Biochemist: The target is ferrous iron transport protein A from a Bacillota bacterium: MPLPFAPIGKQLRIVKIRGEEKNNKHLAALGLVPGESILLMSEQNGAVVINVKESRLGLDRAVSMGIEVVVIA

The starting design is a 93-residue minibinder: DLIERIKNAARLAVRLVLGEDNVEIRAKLTEDGIRAYVFKDDGDDEPDYIVDADVSNEEAAEEGNFPFKIIDKNGKELEEIHIISGDSAYPLQ

In silico complex, binder last:
Amino acid sequence: MPLPFAPIGKQLRIVKIRGEEKNNKHLAALGLVPGESILLMSEQNGAVVINVKESRLGLDRAVSMGIEVVVIA
Amino acid sequence: DLIERIKNAARLAVRLVLGEDNVEIRAKLTEDGIRAYVFKDDGDDEPDYIVDADVSNEEAAEEGNFPFKIIDKNGKELEEIHIISGDSAYPLQ
């Protein structure tokens, strides 16, 4: 499911990242790649706050809607 | 170009962290990094918030990764967040 629709506070796994290659390179540089675990902290109109590894990241709607996840916890 | 990306990223940071929409942002490069001044009321000369970034790595800024610190008008640090600003060419609806 697209990241903004995921349950807040659950561990998620990135299944697929869609979108422009430029954005995908930025995500990969921060460790956001298929197979990575993340935590959804909040969501507002498609923009999200997540935790990945030791970082808190804010993703706009364009980026977050292209990240497909599954719940793992 | 960079300044516009910073303003967009700072606007998102303020929205996500503070819930403030419709803010005016003025950004500049400082000797120590980047500073964005956030105004809730465009009639004021004093910013309501300051968003600082230590962007000692220009490549990180080019990649759209902004390690922001959000500071209130009294100088109190409220939150730290890394903003990833997407390309706005194809917003998903």
């Amino acid at each position: 499911m697209p990241l903004p629709f995921a349950p807040i506070g659950k561990q998620l796994r990135i299944v697929k990242i869609r979108g422009e290659e430029k954005n995908n390179k930025h995500l990969a540089a921060l460790g956001l790649v298929p197979g990575e675990s993340i935590l959804l902290m909040s969501e507002q109109n498609g923009a999200v706050v997540i935790n990945v590894k030791e970082s808190r990241l804010g993703l706009d709607r364009a980026v977050s809607m292209g990240i497909e996840v599954v719940v793992i916890a | 170009d960079l300044i516009e990306r910073i303003k967009n990223a700072a606007r998102l940071a303020v929205r996500l962290v503070l819930g403030e929409d419709n803010v005016e942002i003025r950004a500049k490069l400082t000797e120590d990094g980047i500073r964005a001044y956030v105004f809730k009321d465009d009639g004021d000369d004093e910013p309501d918030y300051i968003v600082d970034a230590d962007v000692s790595n220009e490549e990180a800024a080019e990649e759209g990764n902004f390690p922001f610190k959000i500071i209130d008008k009294n100088g109190k640090e409220l939150e730290e967040i890394h903003i990833i600003s997407g390309d706005s060419a194809y917003p998903l609806q």

Where do they meet?

Structural biologist: The binder's fifth strand pairs, backbone to backbone, with the target strand running from Arg56 to Leu59. On one side, the binder's first helix covers target Ala47 to Val49. On the other, its second helix reaches the target helix bearing His26. All structures and binding effects here are computed predictions, not measurements. Each candidate is built on the best design so far, the reference, and compared with it.

Biochemist: First is Ile83Val/Leu92Phe. Binder Ile83 rests on target Gly58, while Leu92 has no steady partner. True or false: this candidate is predicted to outperform the reference.

Structural biologist: False, it is expected to underperform. No reliable pose emerges, so the cause is uncertain, though the shorter valine may cover the glycine less well.

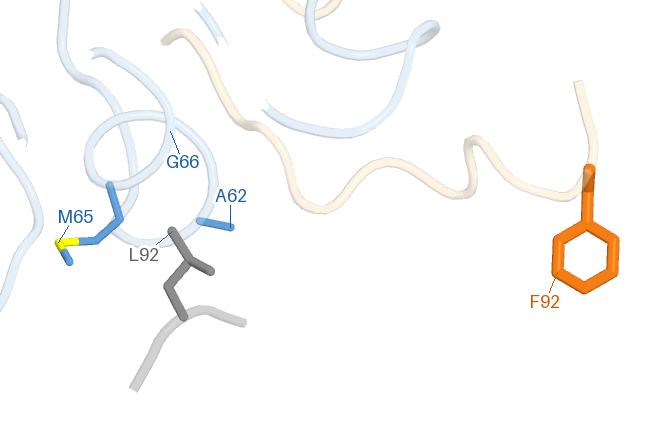
Binder Leu92Phe is overlaid on the earlier pose near target Ala62, Met65 and Gly66, with the old side chain gray, the new orange and target residues blue. Dashes in these pictures mark polar contacts in a single prediction; the discussion ignores those that don't recur across predictions.

Biochemist: In Arg5Glu/Leu12Ala/Glu62Lys/Glu79Tyr, binder Leu12 starts against target Asp60, and Glu79 forms a salt bridge with target Arg56. The others lack stable contacts. Would I regret ordering it?

Structural biologist: Probably; predicted binding gets far worse, with no dependable pose. Tyrosine lacks the charge for that bridge and alanine offers little packing surface, so either could contribute.

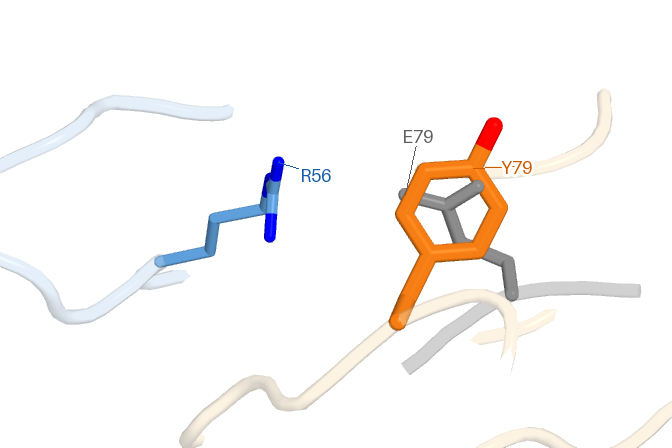
Binder Glu79Tyr is shown with target Arg56.

Biochemist: With Arg5Pro/Arg15Glu/Glu62Ile/Ile83Leu, the existing contacts are binder Arg15's backbone hydrogen bond to target Gln44 and Ile83's packing against target Gly58. In what direction, if any, would binding move?

Structural biologist: Sharply downward in the prediction, and the binder cannot be placed reliably. Proline might disturb the first helix, but the four changes cannot be separated.

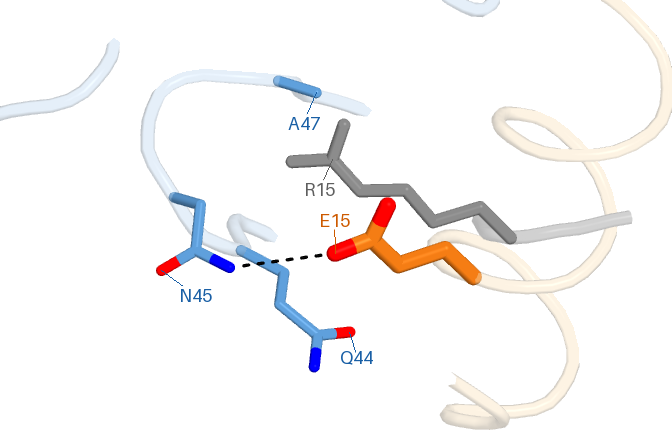
Binder Arg15Glu is shown with target Gln44, Asn45 and Ala47.

Biochemist: Arg15Leu/Ile81Asp changes that same arginine and binder Ile81, which lies against target Val49, Arg56, Leu57 and Gly58. Is it expected to keep, gain or lose binding?

Structural biologist: It is expected to lose a great deal. There is no trustworthy pose, but burying a charged aspartate in a largely nonpolar patch is plausibly costly.

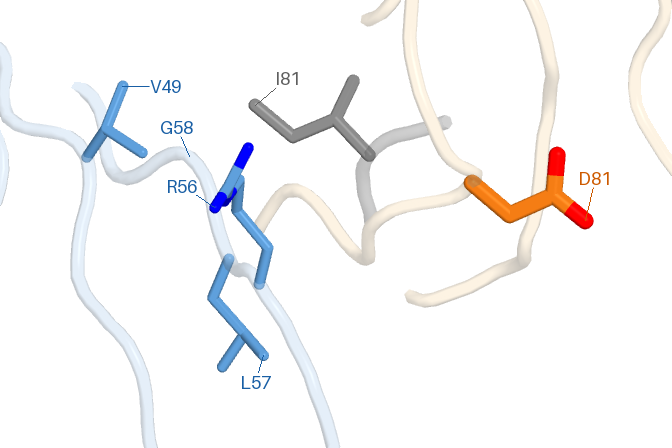
Binder Ile81Asp is overlaid on the earlier pose beside target Val49, Arg56, Leu57 and Gly58.

Biochemist: Ile81Ala/Ile84Phe alters that patch along with binder Ile84, which touches target Leu27, Leu30, Leu57 and Leu59 and pairs with the Gly58 backbone. Which way does affinity move?

Structural biologist: Predicted affinity falls steeply, again without a convincing pose. Alanine may leave a gap, while phenylalanine may crowd the leucine cluster.

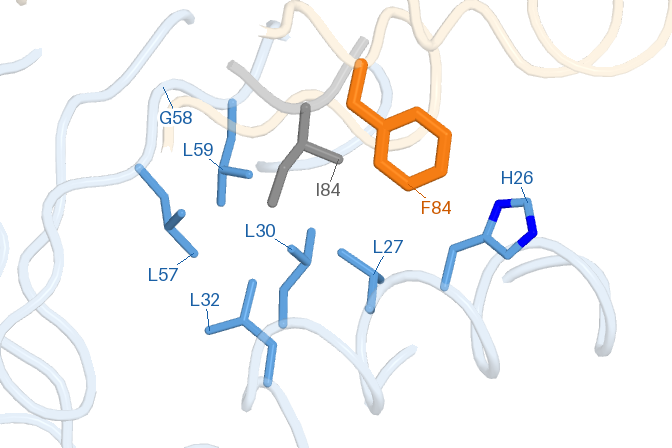
Binder Ile84Phe is shown among target residues including Leu27, Leu30, Leu57 and Leu59.

Biochemist: Take Glu63Phe/Glu77Leu/His82Thr/Gly86Leu. Binder Glu63 contacts target His26, Glu77 has no steady partner, His82 pairs with the target's Arg56 and Gly58 backbone, and Gly86 hydrogen-bonds to target Asp60. Is the target held more firmly?

Structural biologist: Yes, more firmly by prediction, so this becomes the reference. Binder Leu86 nestles against target Asn23, His26 and Val63. Thr82 keeps the strand pairing and adds target Leu57, while Phe63 retains a backbone hydrogen bond to target His26. Binder Leu77 stays unengaged, and Ile84 loses target Leu27. Leucine's added surface and threonine's preference for strands may both help.

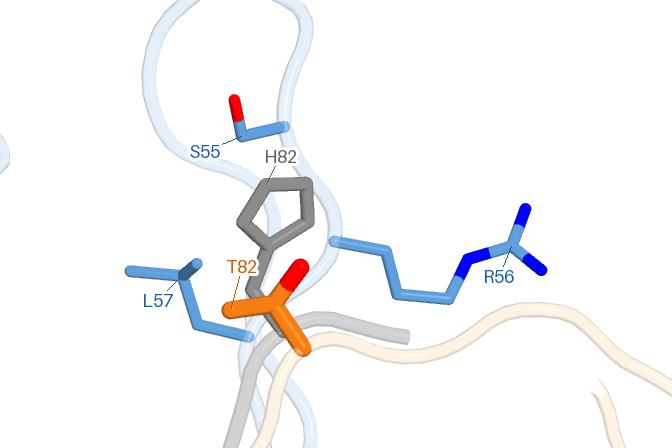
Binder His82Thr is shown with target Ser55, Arg56 and Leu57.

Biochemist: For Leu12Arg/Gly64Ser, binder Leu12 leans on target Asp60 and Gly64 grazes target His26. True or false: this would outperform the reference.

Structural biologist: False, it is predicted to underperform badly. Binder Arg12 gains a salt bridge to target Asp60, but Ser64 has no steady contact and Leu86 loses target His26. The bridge may not repay the cost of stripping water from its charges.

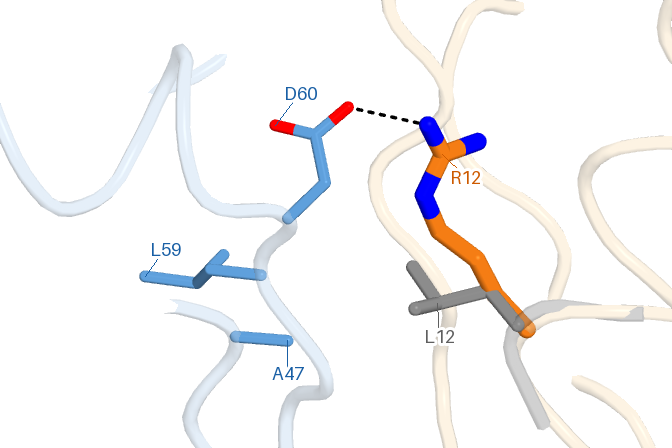
Binder Leu12Arg is shown with target Ala47, Leu59 and Asp60.

Biochemist: Consider Arg15Met/Leu16Val/Phe63His/Asp87Lys. Binder Arg15 brushes target Gln44 and Ala47, and Leu16 covers target Ala47 to Val49 and Gly58. Phe63 hydrogen-bonds to target His26, and Asp87 forms a salt bridge with target Lys22. Would I regret this order?

Structural biologist: Probably; modelled binding worsens. Binder Met15 and His63 touch target Gln44 and His26 respectively, but Val16 keeps only target Val49, and the salt bridge disappears. Those losses may outweigh new hydrogen bonds to target Asp60.

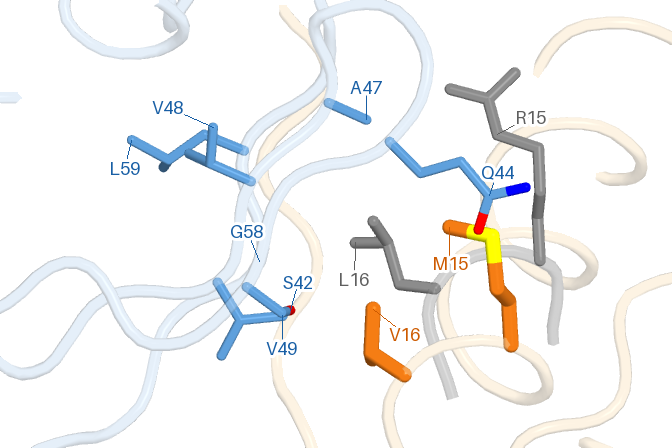
Binder Arg15Met/Leu16Val is shown with target residues including Gln44, Ala47, Val49 and Gly58.

Biochemist: Ala60Leu/Ser85Ala changes two binder residues without steady target contacts, in the second helix and the loop after the pairing strand. Where, if anywhere, would binding move?

Structural biologist: Upward in the prediction, and both changes join the reference. Neither new residue engages the target, although binder Gln93 now settles against target Arg61. The contacts offer no direct explanation.

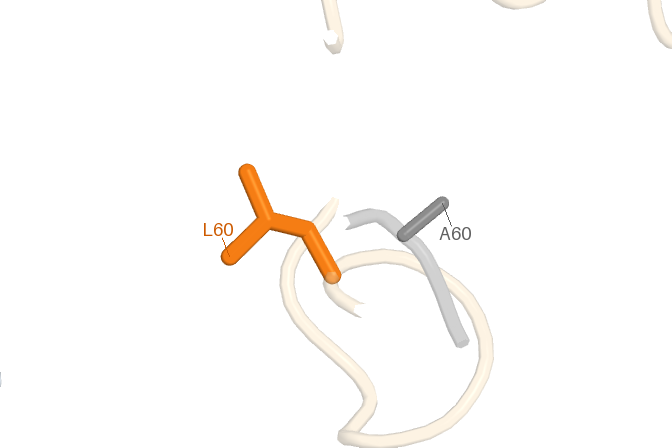
Binder Ala60Leu is shown with no target residue near enough to draw.

Biochemist: In Phe63Lys/Leu92Phe, the outgoing binder Phe63 lies against target His26, and Leu92 in this reference touches target Asp60. Should I expect binding to be kept, gained or lost?

Structural biologist: Some is predicted to be lost. Binder Lys63 keeps only the backbone hydrogen bond to target His26, Phe92 disengages, and Gln93 releases target Arg61. Leucine may fit better where the binder's tail meets the target.

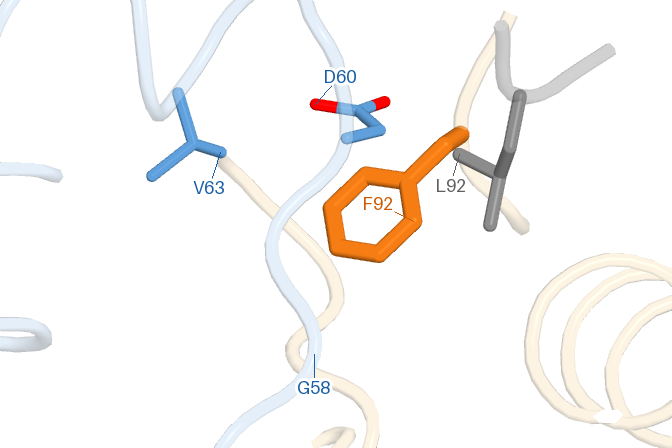
Binder Leu92Phe is shown with target Gly58, Asp60 and Val63.

Biochemist: Phe63Leu/Gln93Glu replaces the same ring and binder Gln93, which has packing and backbone hydrogen bonding with target Arg61. Which direction does affinity take?

Structural biologist: Downward, as computed. Binder Leu63 keeps the backbone bond to target His26 but not the packing, Glu93 only skims target Arg61, and Leu92 leaves target Asp60. An opposite charge near that arginine seems insufficient to hold the tail.

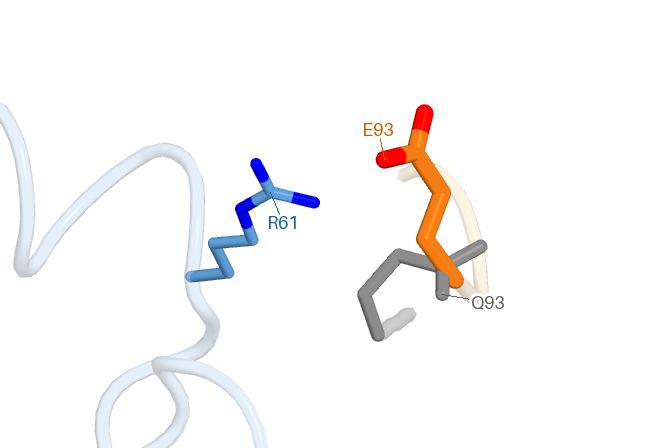
Binder Gln93Glu is shown with target Arg61.

Biochemist: For Arg15Val/Leu92His, binder Arg15 currently rests on target Gln44 and Leu92 on target Asp60. Does this candidate grip more firmly than the reference?

Structural biologist: No, it is predicted to grip far less firmly. Binder Val15 still touches target Gln44, but His92 has no stable partner. Despite gains elsewhere, binder Ile81 loses target Arg56 and Gln93 its backbone bond to target Arg61. A looser tail may be partly responsible.

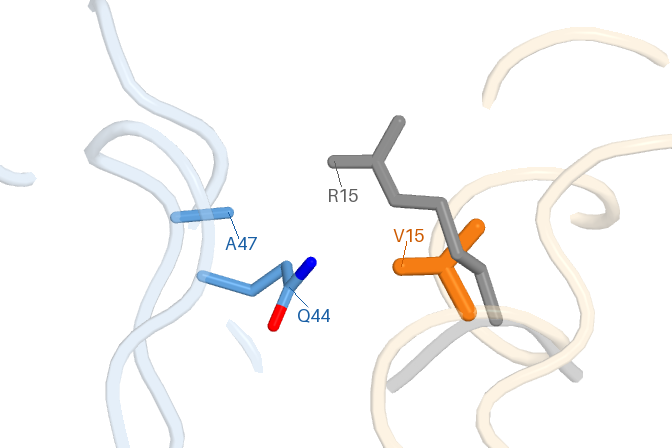
Binder Arg15Val is shown with target Gln44 and Ala47.

Biochemist: Next is Leu16Tyr/Phe63Lys/Glu79Arg/Gln93Arg. Binder Leu16 covers target Ala47, Val49 and Gly58, and the others meet target His26, Arg56 and Arg61 respectively. True or false: it would beat the reference.

Structural biologist: False, its predicted binding is far weaker, and no credible pose emerges. Tyrosine may be too bulky, and both new arginines could be repelled by the target's own.

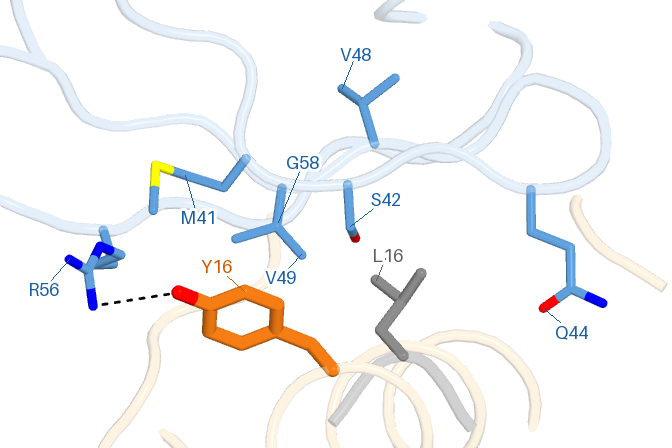
Binder Leu16Tyr is shown with target residues including Val48, Val49 and Gly58.

Biochemist: Glu79Ser/Gln93Tyr replaces the binder's salt-bridge partner for target Arg56 and its contact with target Arg61. Is that an order I'd regret?

Structural biologist: Probably; computed binding gets worse. Binder Ser79 hydrogen-bonds to target Arg56 without the charge pairing, and Tyr93 hardly reaches target Arg61. Either weakened contact could account for it.

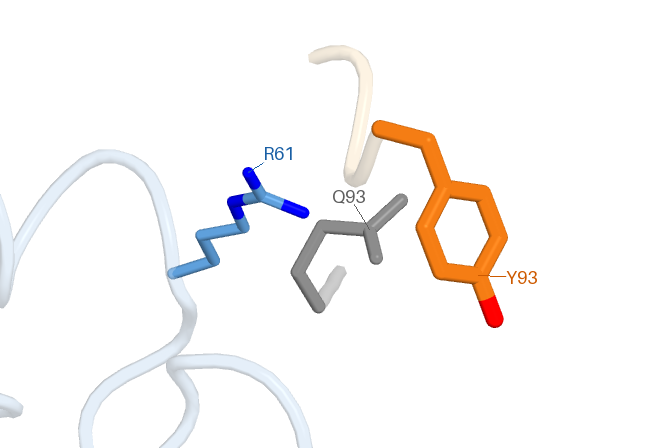
Binder Gln93Tyr is shown with target Arg61, the old binder overlaid on the new pose.

Biochemist: Arg15Glu/Gln93Tyr changes the binder residues lying against target Gln44 and Arg61. In what direction, if any, does binding shift?

Structural biologist: Far downward, by prediction. Binder Glu15 touches and hydrogen-bonds to target Gln44, but Tyr93 has no steady contact. Binder Ile81 and Thr82 lose their hold on target Arg56, and Leu92 leaves target Asp60. Although other contacts appear, the interface seems to shift unfavorably.

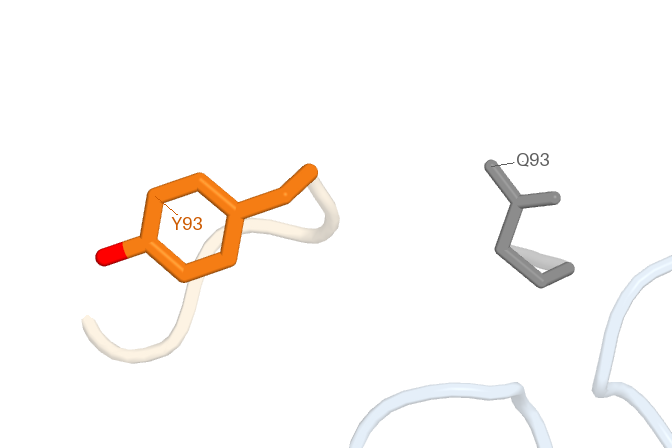
Binder Gln93Tyr is shown with the old binder overlaid on the new pose and no target residue near enough to draw.

Biochemist: In Asp44Ser/Leu86Phe, binder Asp44 is a loop residue without a steady partner, while Leu86 sits against target Asn23, His26, Leu27 and Val63. Is the candidate likely to keep, gain or lose binding?

Structural biologist: It is predicted to gain, and becomes the reference. Binder Phe86 meets the same residues, and Ser44 remains unengaged. Target Asp60 gains a backbone hydrogen bond with binder Ile84 and packing from Ala85. The ring may fill its site better, though a contribution from Ser44 cannot be excluded.

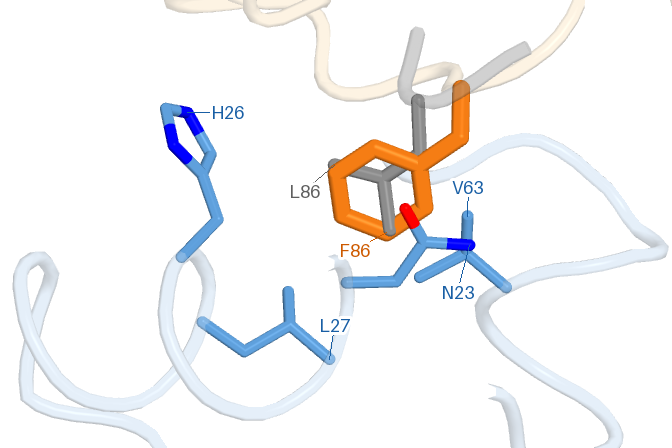
Binder Leu86Phe is shown with target Asn23, His26, Leu27 and Val63.

Biochemist: Ile25Val/Ile83Val shortens binder Ile25, which has no regular target contact, and Ile83, which covers target Gly58. Which way does affinity go?

Structural biologist: Predicted affinity goes down. Binder Val83 only grazes target Gly58, and Ile84 and Ala85 lose their contacts with target Asp60. Since glycine has no side chain, covering it may take isoleucine's extra reach.

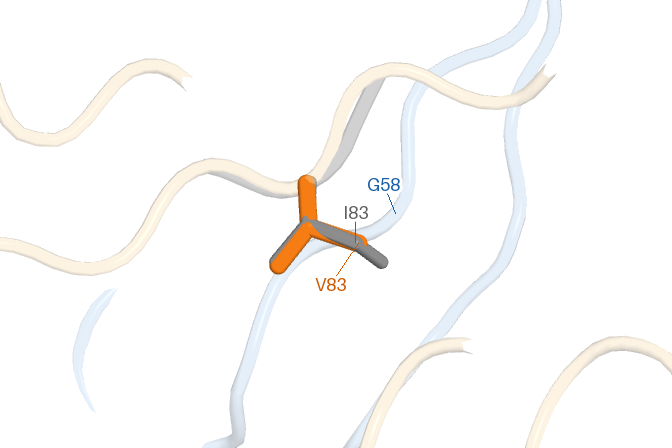
Binder Ile83Val is shown with target Gly58.

Biochemist: With Arg15Ala/Glu80Lys/Leu92Met/Gln93Glu, binder Arg15 starts out brushing target Gln44 and Ala47, and Glu80 brushing target Arg56. Leu92 and Gln93 hold target Asp60 and Arg61. Is the target bound more firmly?

Structural biologist: No, much less firmly in the prediction. Binder Ala15 and Lys80 make only glancing contacts, Met92 and Glu93 both disengage, and Ile81 loses target Arg56. Release of the tail is again a plausible contributor.

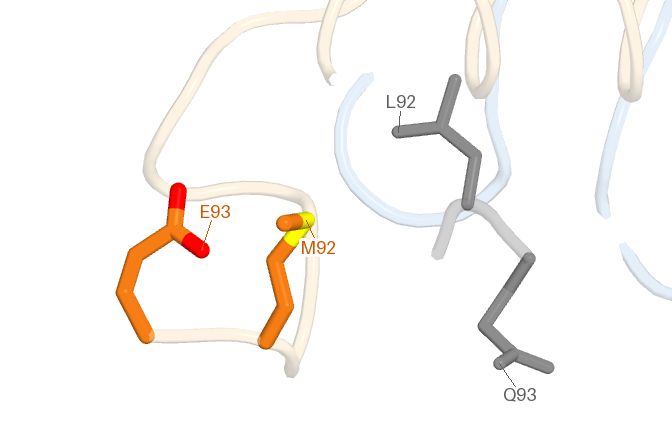
Binder Leu92Met/Gln93Glu is shown with the old binder overlaid on the new pose and no target residue near enough to draw.

Biochemist: Leu12Ile/Ile83Val changes the binder residues resting on target Asp60 and Gly58. True or false: it would outperform the reference.

Structural biologist: False, it is expected to fall far short. Binder Ile12 still touches target Asp60, but Val83 scarcely meets target Gly58, and the tail loses target Asp60 and Arg61. The drop exceeds that of Ile25Val/Ile83Val, suggesting that side-chain shape at binder position 12 matters too.

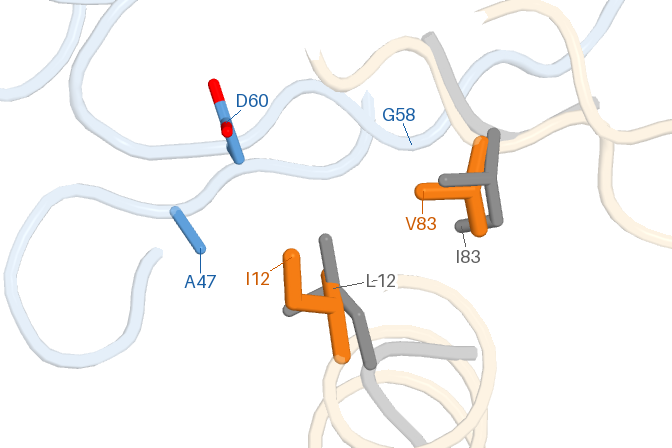
Binder Leu12Ile/Ile83Val is shown with target Ala47, Gly58 and Asp60.

Biochemist: Which design comes out best overall?

Structural biologist: The one carrying Asp44Ser/Ala60Leu/Glu63Phe/Glu77Leu/His82Thr/Ser85Ala/Gly86Phe. Its predicted binding is far better than the starting design's, and its interface is modelled with confidence. Its sequence is: DLIERIKNAARLAVRLVLGEDNVEIRAKLTEDGIRAYVFKDDGSDEPDYIVDADVSNEELAEFGNFPFKIIDKNGKLLEEITIIAFDSAYPLQ

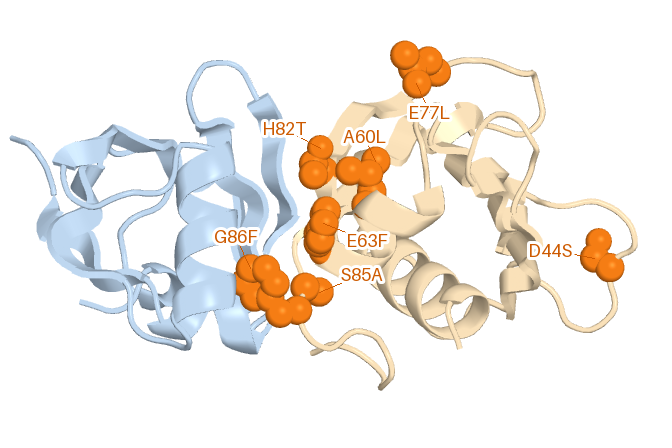
The final complex shows the target in pale blue and the binder in pale orange, with side chains that differ from the start as orange spheres.

Biochemist: So what does this target want from a binder?

Structural biologist: Every candidate combines changes, so individual preferences are inferences. The predictions favor a binder strand whose Thr82 and Ile84 pair with the target backbone at Arg56, Gly58 and Asp60. Nonpolar binder side chains flank that pairing: Ile81 and Leu16 against target Val49, Ile83 over target Gly58, Ile84 against target Leu30 and Leu59, and Leu12 beside target Asp60.

They also favor a large hydrophobic residue at binder position 86, with phenylalanine in the best design, and Phe63 against target His26. At the edges, they favor acidic Glu79 opposite target Arg56 and a Leu92 and Gln93 tail lying along target Asp60 and Arg61.

They argue against shrinking the binder's core side chains, putting aromatic rings at positions 16 or 84, introducing charge at 12 or 81, and disturbing the tail. Binder Arg15 is also worth keeping: every candidate replacing it is predicted to bind worse, though its light contacts do not explain why.